Q: What surface does this 87-residue minibinder cover on its target, a gammaproteobacterial 5-formyltetrahydrofolate cyclo-ligase?

Target: MTSRRPIRQSIRQARNALSPQEQNQAAEDLVLQCANDPYIQNAKSIAIYLSVDGEINTSLLIKWCWQQGKSVSLPVIHPFSKGHLLFLQYNQDTPLILNRYQIPEPKLDKTQVVPVNDLDIIITPLVAFDQTGNRLGMGGGYYDRTLVNWHHSQTGPMPIGIAHTCQQVELLPSESWDVPLPKIITPNRIWQW

Starting binder: MIIQLPEEMAVLLFDKLLKAYSKDDDKYLHIEIIKNGGYSVSFSGFKFYKDEKGNLYLEALDLSEEKIKELEEIMKEVKEYYEKFYQ

This is the structural model for those sequences.
Amino acid sequence: MTSRRPIRQSIRQARNALSPQEQNQAAEDLVLQCANDPYIQNAKSIAIYLSVDGEINTSLLIKWCWQQGKSVSLPVIHPFSKGHLLFLQYNQDTPLILNRYQIPEPKLDKTQVVPVNDLDIIITPLVAFDQTGNRLGMGGGYYDRTLVNWHHSQTGPMPIGIAHTCQQVELLPSESWDVPLPKIITPNRIWQW
Amino acid sequence: MIIQLPEEMAVLLFDKLLKAYSKDDDKYLHIEIIKNGGYSVSFSGFKFYKDEKGNLYLEALDLSEEKIKELEEIMKEVKEYYEKFYQ
Repeated sequence: MTSRRPIRQSIRQARNALSPQEQNQAAEDLVLQCANDPYIQNAKSIAIYLSVDGEINTSLLIKWCWQQGKSVSLPVIHPFSKGHLLFLQYNQDTPLILNRYQIPEPKLDKTQVVPVNDLDIIITPLVAFDQTGNRLGMGGGYYDRTLVNWHHSQTGPMPIGIAHTCQQVELLPSESWDVPLPKIITPNRIWQW
Repeated sequence: MIIQLPEEMAVLLFDKLLKAYSKDDDKYLHIEIIKNGGYSVSFSGFKFYKDEKGNLYLEALDLSEEKIKELEEIMKEVKEYYEKFYQ
């Protein structure tokens, strides 16, 4: 597996081939794994994306976070900086609107904006990862630029990836546009580097 | 005033201004789509936008003297942080 494009395509196909029952079980098992992670246990403010394209369903994790009294924020594309994210607090009654890509996102209420440095954890999407901690993202670099403080000084929110078990590959090339992740959680394992 | 900013500095400044003025009367951001798919976004008398060349600006017109002083203090903090971590 030396080319990244076939890897991305193969993983997306495998992820989208999971049955509804497999997706539900993976989502439940993901919550159990996250509940056992000390960083997630201690976090008070967590950013979590809404799943698309066969990604592991995050709705149960979000509900679990609310039940634990944690503040949850949703990422949206920053309005004037295409490579950055803005984070809006997400509650059960937060109105969602469809953006131009037909993806639900919160209405841009400035009283609900959470500065990046007020987050404890940013749950970070990925397409593939390997046993050495390399990862392949969707492209665009949205999370990479937002997480610059973690890379420079290990301040600001800790990035933690989540993925289906089928998103693990044998080896990815070490060159990557994407921010390296200290931790990735799958339904069956917490990966830490 | 109209100030051209490095993009990362503008993002930091935007976040700090949102926090500082989060309790103003108008709680929503005002967004206009500009040519070539970019956005301008405004709130509380501040407007962030890119021109056609991709240069990023903060426009802050008709602010009170008190609000200008607050902006200058916040900009100083952001500039010091930016120089420490991005240069």

A: Mainly two stretches rich in loops, target His78 to Leu86 and Lys107 to Asp118, plus a helix bearing Arg145 and Asn149. Every structure and binding effect here is computed, not measured.

Q: The best design so far is the reference, beginning with this one. Is F14L/D24W predicted to be deleterious to binding?

A: Yes, severely. Binder Phe14, in the first helix, lies against target His78, Pro79, Phe80 and Leu86, while loop residue Asp24 grazes target Lys110. The mutant has no reliable placement, so either mutation could be responsible.

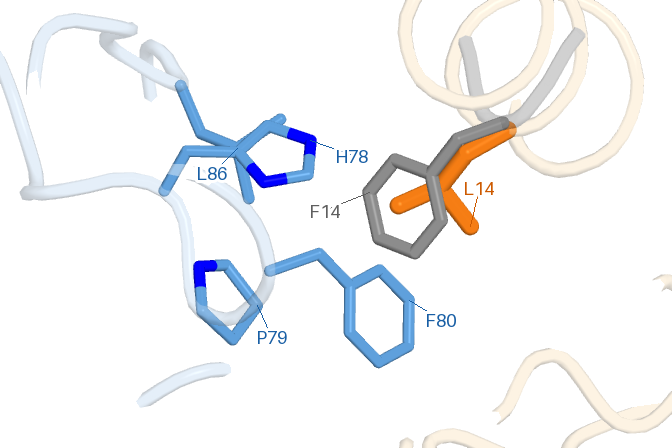
F14L beside target His78, Pro79, Phe80 and Leu86, with the old side chain gray, the new orange and the target blue. Here and below, any dashes link polar atoms that lie close in one sampled model; a bond that most other predictions lack is treated as absent in the text.

Q: How does L29F/L56I alter the modelled interaction?

A: It leaves it about the same. In the binder's loop, Phe29 keeps leucine's packing on target Leu108 and Lys110 and adds Leu86 and Val113, but loses a backbone hydrogen bond to Leu108. Binder strand position 56 touches target Phe80 either way.

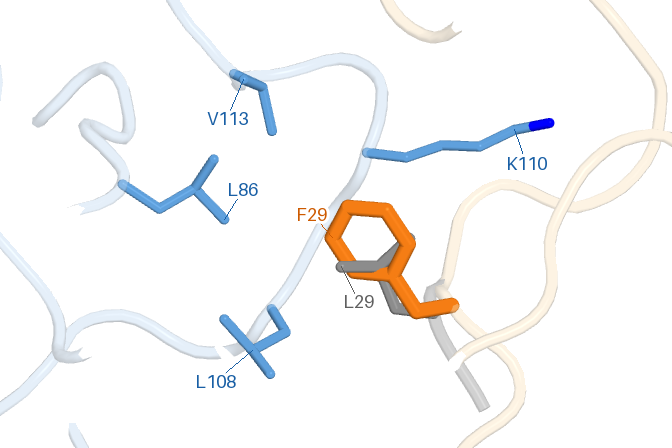
L29F with target Leu86, Leu108, Lys110 and Val113.

Q: Would Y28S make predicted binding worse or better?

A: Worse. Binder Tyr28 rests on target Lys107 and Asp109, and with serine the binding position becomes uncertain. The loop probably needs that broad ring for support.

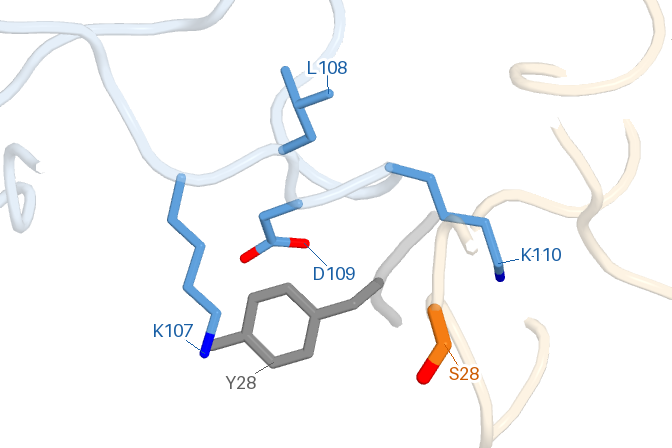
Y28S overlaid on the reference pose, near target Lys107 to Lys110.

Q: Where does D15E land relative to the reference?

A: Above it in the predictions, so it becomes the reference. Binder Asp15, in the first helix, hardly reaches target His78 and Leu86. Glutamate packs on target Pro115 and hydrogen-bonds to the Val116 backbone, a reach its extra methylene probably allows. The binder's second helix also gains contacts with target Asn117, Asn149 and Ser153.

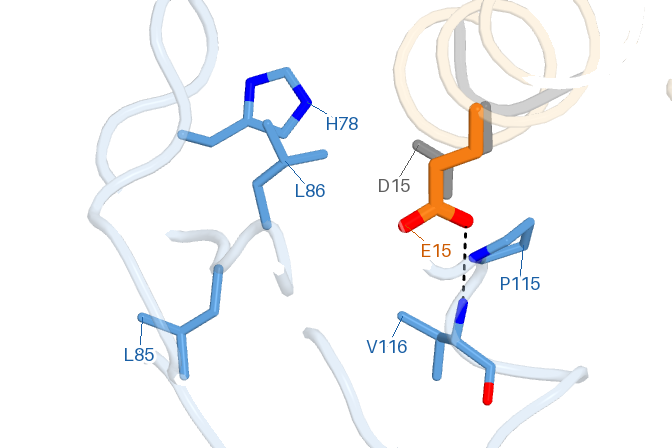
D15E among target His78, Leu86, Pro115 and Val116.

Q: Is K16Q/L18A/L29F/F85H expected to be favourable?

A: Yes, strongly, and all four mutations carry forward. Binder Gln16 meets target Pro115, where lysine had no lasting contact. Ala18 keeps target Val113 but releases Lys110, while Phe29 adds Val113 and loses its backbone bond to Leu108. In the second helix, His85 touches target Thr155 instead of Asn149 and Ser153. Shrinking position 18 may make room for the ring at 29, but no mutation can be credited alone.

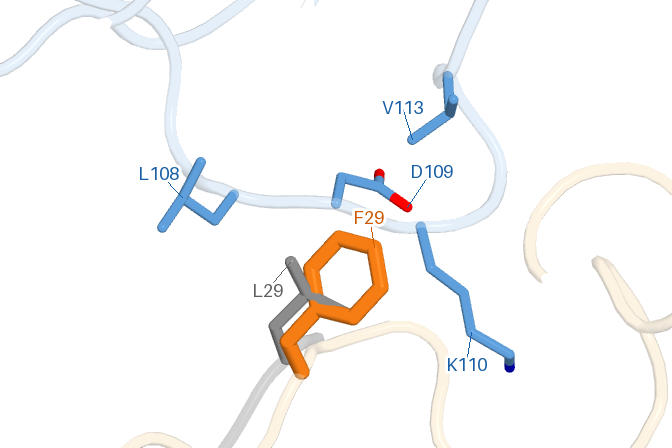
L29F against target Leu108, Lys110 and Val113.

Q: Is A18D/Y21F/I31L/G37Y deleterious in the model?

A: Yes, very. Binder Asp18 still touches target Val113, putting a charge against a nonpolar group, a plausible cost. Phe21 loses the backbone hydrogen bond that Tyr21 makes with target Lys110. In the binder's strands, Leu31 settles against target Leu108, which isoleucine only brushes, and position 37 still makes no lasting contact.

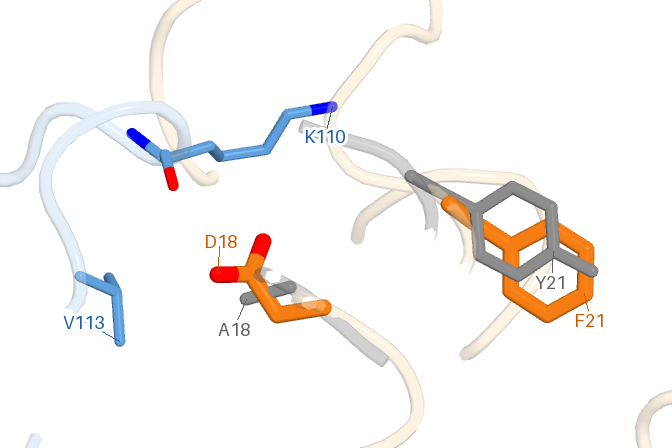
A18D and Y21F near target Lys110 and Val113.

Q: What does F14S/H85Y do to the predicted interaction?

A: It enhances it, giving a new reference. Binder Ser14 gives up phenylalanine's packing on target His78 and Leu86, but hydrogen-bonds to His78 and still touches Phe80. Binder Tyr85 keeps target Thr155 and adds Ser153, and the salt bridge to target Lys110 passes from binder Asp25 to Asp24. Either mutation may drive the gain, but this design evidently needs no ring at 14.

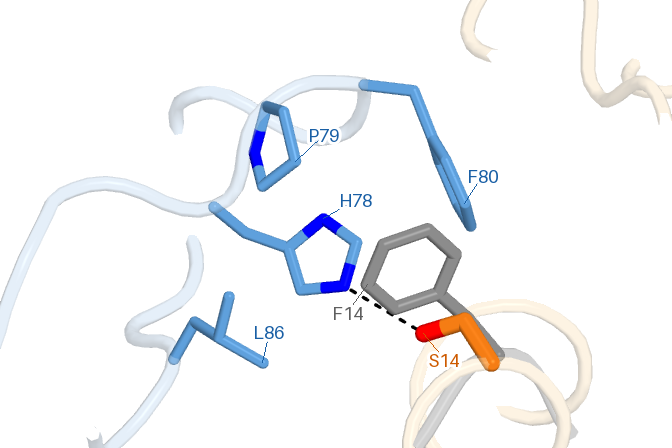
F14S with target His78, Pro79, Phe80 and Leu86.

Q: Would D26E/Y85N be expected to bind worse or better?

A: Neither, so the reference stays. Binder Glu26 preserves aspartate's backbone hydrogen bond with target Lys110. Asn85 largely gives up tyrosine's packing on target Ser153 and Thr155, suggesting that this contact contributes little.

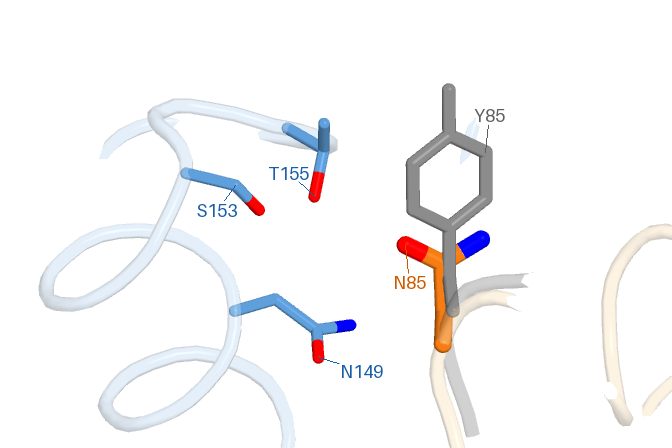
Y85N near target Asn149, Ser153 and Thr155.

Q: Where do the predictions put E8F/F48Y?

A: Below the reference. Phenylalanine at binder position 8, in the first helix, still touches target His84 but cannot replace glutamate's salt bridge to Arg145. Strand residue Tyr48 keeps phenylalanine's contact with target Phe80. The lost charge pair is a likely cost, though the added hydroxyl may matter, and binder Asp24 also loses its bridge to target Lys110.

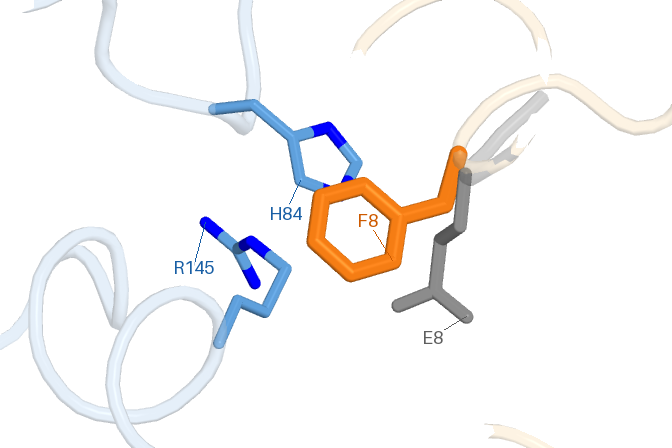
E8F beside target His84 and Arg145.

Q: Is Y86V a favourable change in the model?

A: It is neutral. Near the binder's end, Tyr86 packs on target Arg145 and hydrogen-bonds to Asn149, whereas valine only skims Arg145. Those contacts appear dispensable.

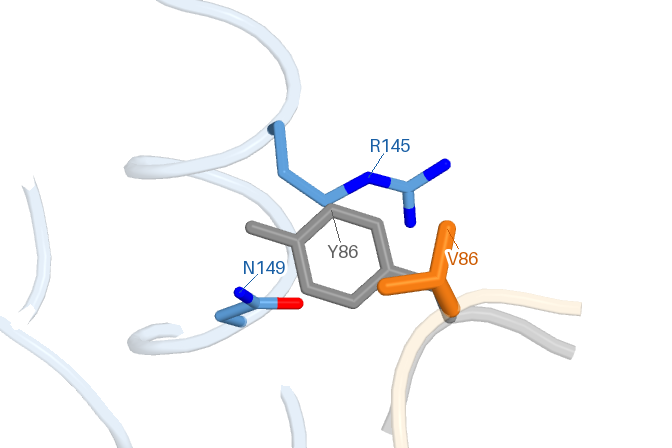
Y86V near target Arg145 and Asn149.

Q: Is E7L/Q16I/S22L/F43Q predicted to harm binding?

A: Yes, badly, with no dependable docked arrangement. In the reference, binder Glu7 hydrogen-bonds to target Ser81, Gln16 touches Pro115, Ser22 lies at the edge of Lys110 and Thr111, and strand residue Phe43 packs on Lys110. Leucine cannot make that side-chain hydrogen bond, and glutamine lacks the ring, but the causes cannot be separated.

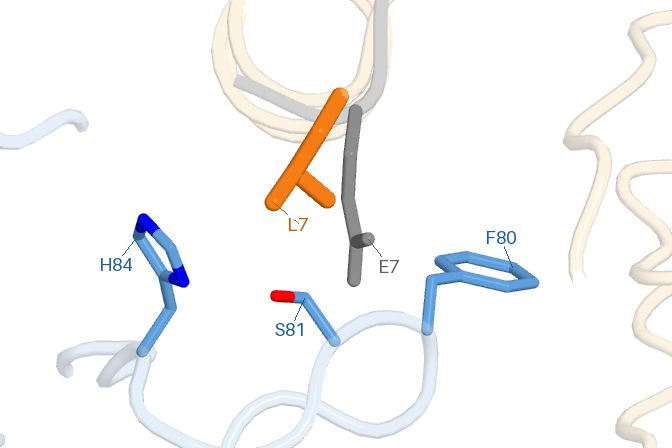
E7L with target Phe80, Ser81 and His84.

Q: How does D24Q/D26I/K27R/Y39D alter the computed interaction?

A: It is greatly diminished, and the binder's placement is unresolved. In the reference loop, Asp24 forms a salt bridge with target Lys110 and Lys27 with target Asp109, while positions 26 and 27 make backbone hydrogen bonds with Lys110. Binder Tyr39 only brushes target Pro79 and Lys82. Removing two acidic groups near a lysine may hurt, as may disturbing the loop's shape.

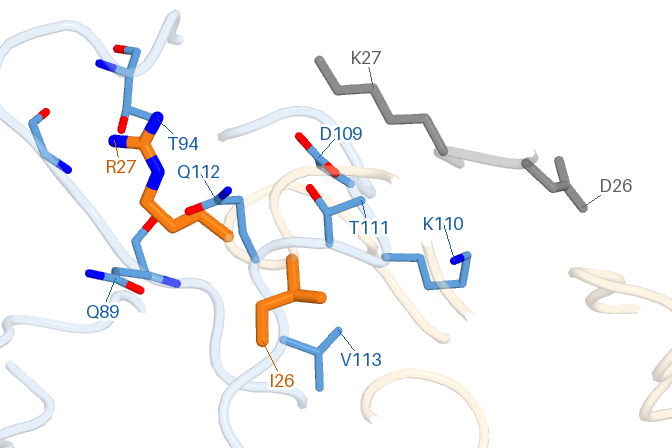
K27R and D26I overlaid on the reference pose, near target Asp109, Lys110 and Thr111.

Q: Would Y28F make modelled binding worse or better?

A: Neither. Phenylalanine rests on target Lys107 and Asp109 just as tyrosine does. Given the loss with serine, the ring seems to matter and the hydroxyl does not.

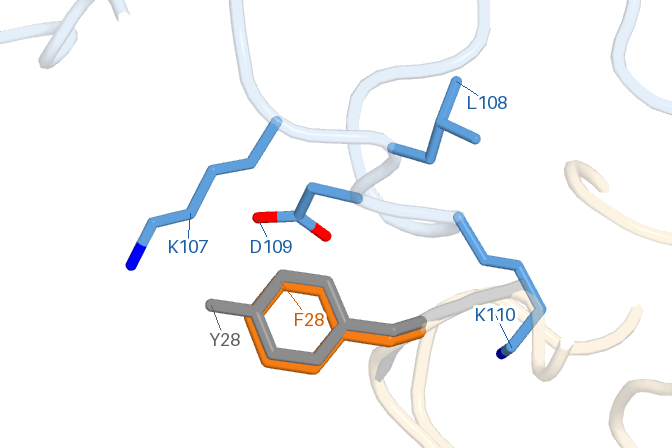
Y28F alongside target Lys107 to Lys110.

Q: Where does K19R land relative to the reference?

A: On par, as predicted here. At this position in the binder's first helix, both long, positive side chains pack on target Pro115 and form a salt bridge with Asp118.

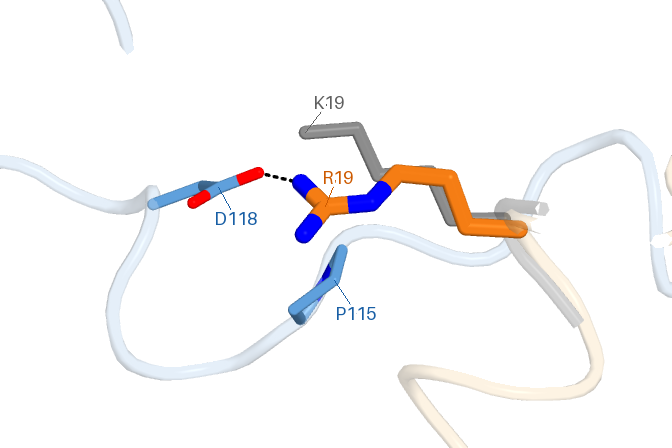
K19R with target Pro115 and Asp118.

Q: Is A18V/F48N expected to be favourable?

A: No, it is highly unfavourable, and no convincing complex emerges. Binder Ala18 sits against target Lys110 and Val113, and Phe48 against target Phe80. Branched valine may crowd its site or strain the helix, and asparagine removes an aromatic contact that may also support the binder's fold. Either could explain the drop.

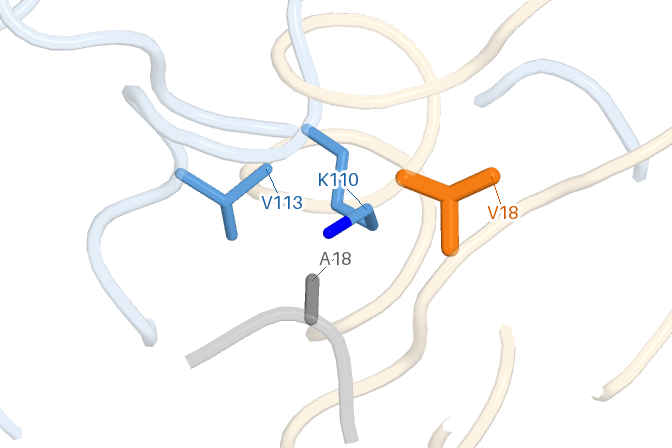
A18V overlaid on the reference pose, near target Lys110 and Val113.

Q: Is F29Y/Y86F deleterious to predicted binding?

A: Yes, severely. In this reference, binder Phe29 touches target Pro79, Leu86, Leu108, Lys110 and Val113, and again has its backbone bond to Leu108. Tyrosine keeps all but Pro79, while binder Ser14 loses its bond to target His78. Binder Phe86 loses target Arg145 and merely packs on Asn149. Since valine is tolerated at 86, the likelier cause is a hydroxyl entering the largely nonpolar site around position 29.

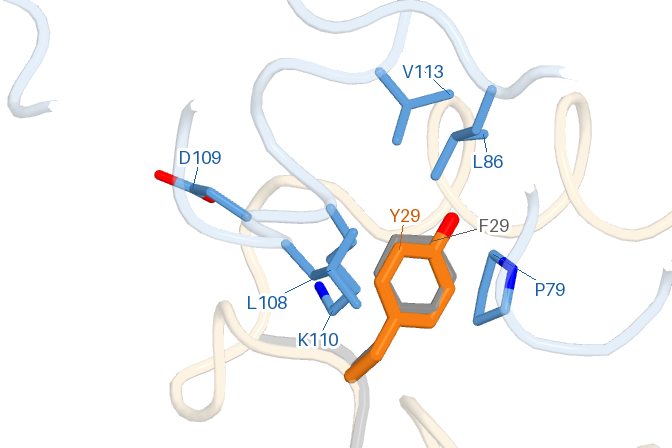
F29Y among target Pro79, Leu86, Leu108, Lys110 and Val113.

Q: Which design is best overall?

A: The one carrying F14S/D15E/K16Q/L18A/L29F/F85Y, which is predicted to bind far better than the start, with a confidently modelled interface.

Final binder: MIIQLPEEMAVLLSEQLAKAYSKDDDKYFHIEIIKNGGYSVSFSGFKFYKDEKGNLYLEALDLSEEKIKELEEIMKEVKEYYEKYYQ

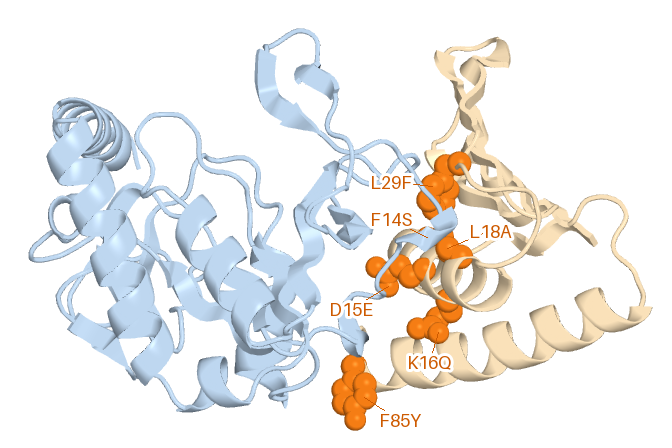
The final complex, with the target pale blue, the binder pale orange and side chains that differ from the start as orange spheres.

Q: What does this target want from a binder?

A: The predictions favour glutamate at binder position 15, long enough to reach the target Val116 backbone, and an aromatic ring at 28 over target Lys107 and Asp109. The best design also pairs Phe29 with a small Ala18 near target Val113, offers Ser14 to target His78, and surrounds target Phe80 with nonpolar Ala10, Val41, Phe48 and Leu56.

Its charges complement the target's: binder Glu8 meets Arg145, Asp24 meets Lys110, Lys27 meets Asp109, and lysine or arginine at 19 meets Asp118. Binder positions 85 and 86 appear tolerant.

The predictions disfavour serine at 28. Less certainly, because these come with other mutations, they argue against tyrosine at 29, aspartate or valine at 18, asparagine at 48, and removing the acidic groups at 7, 8, 24 and 26.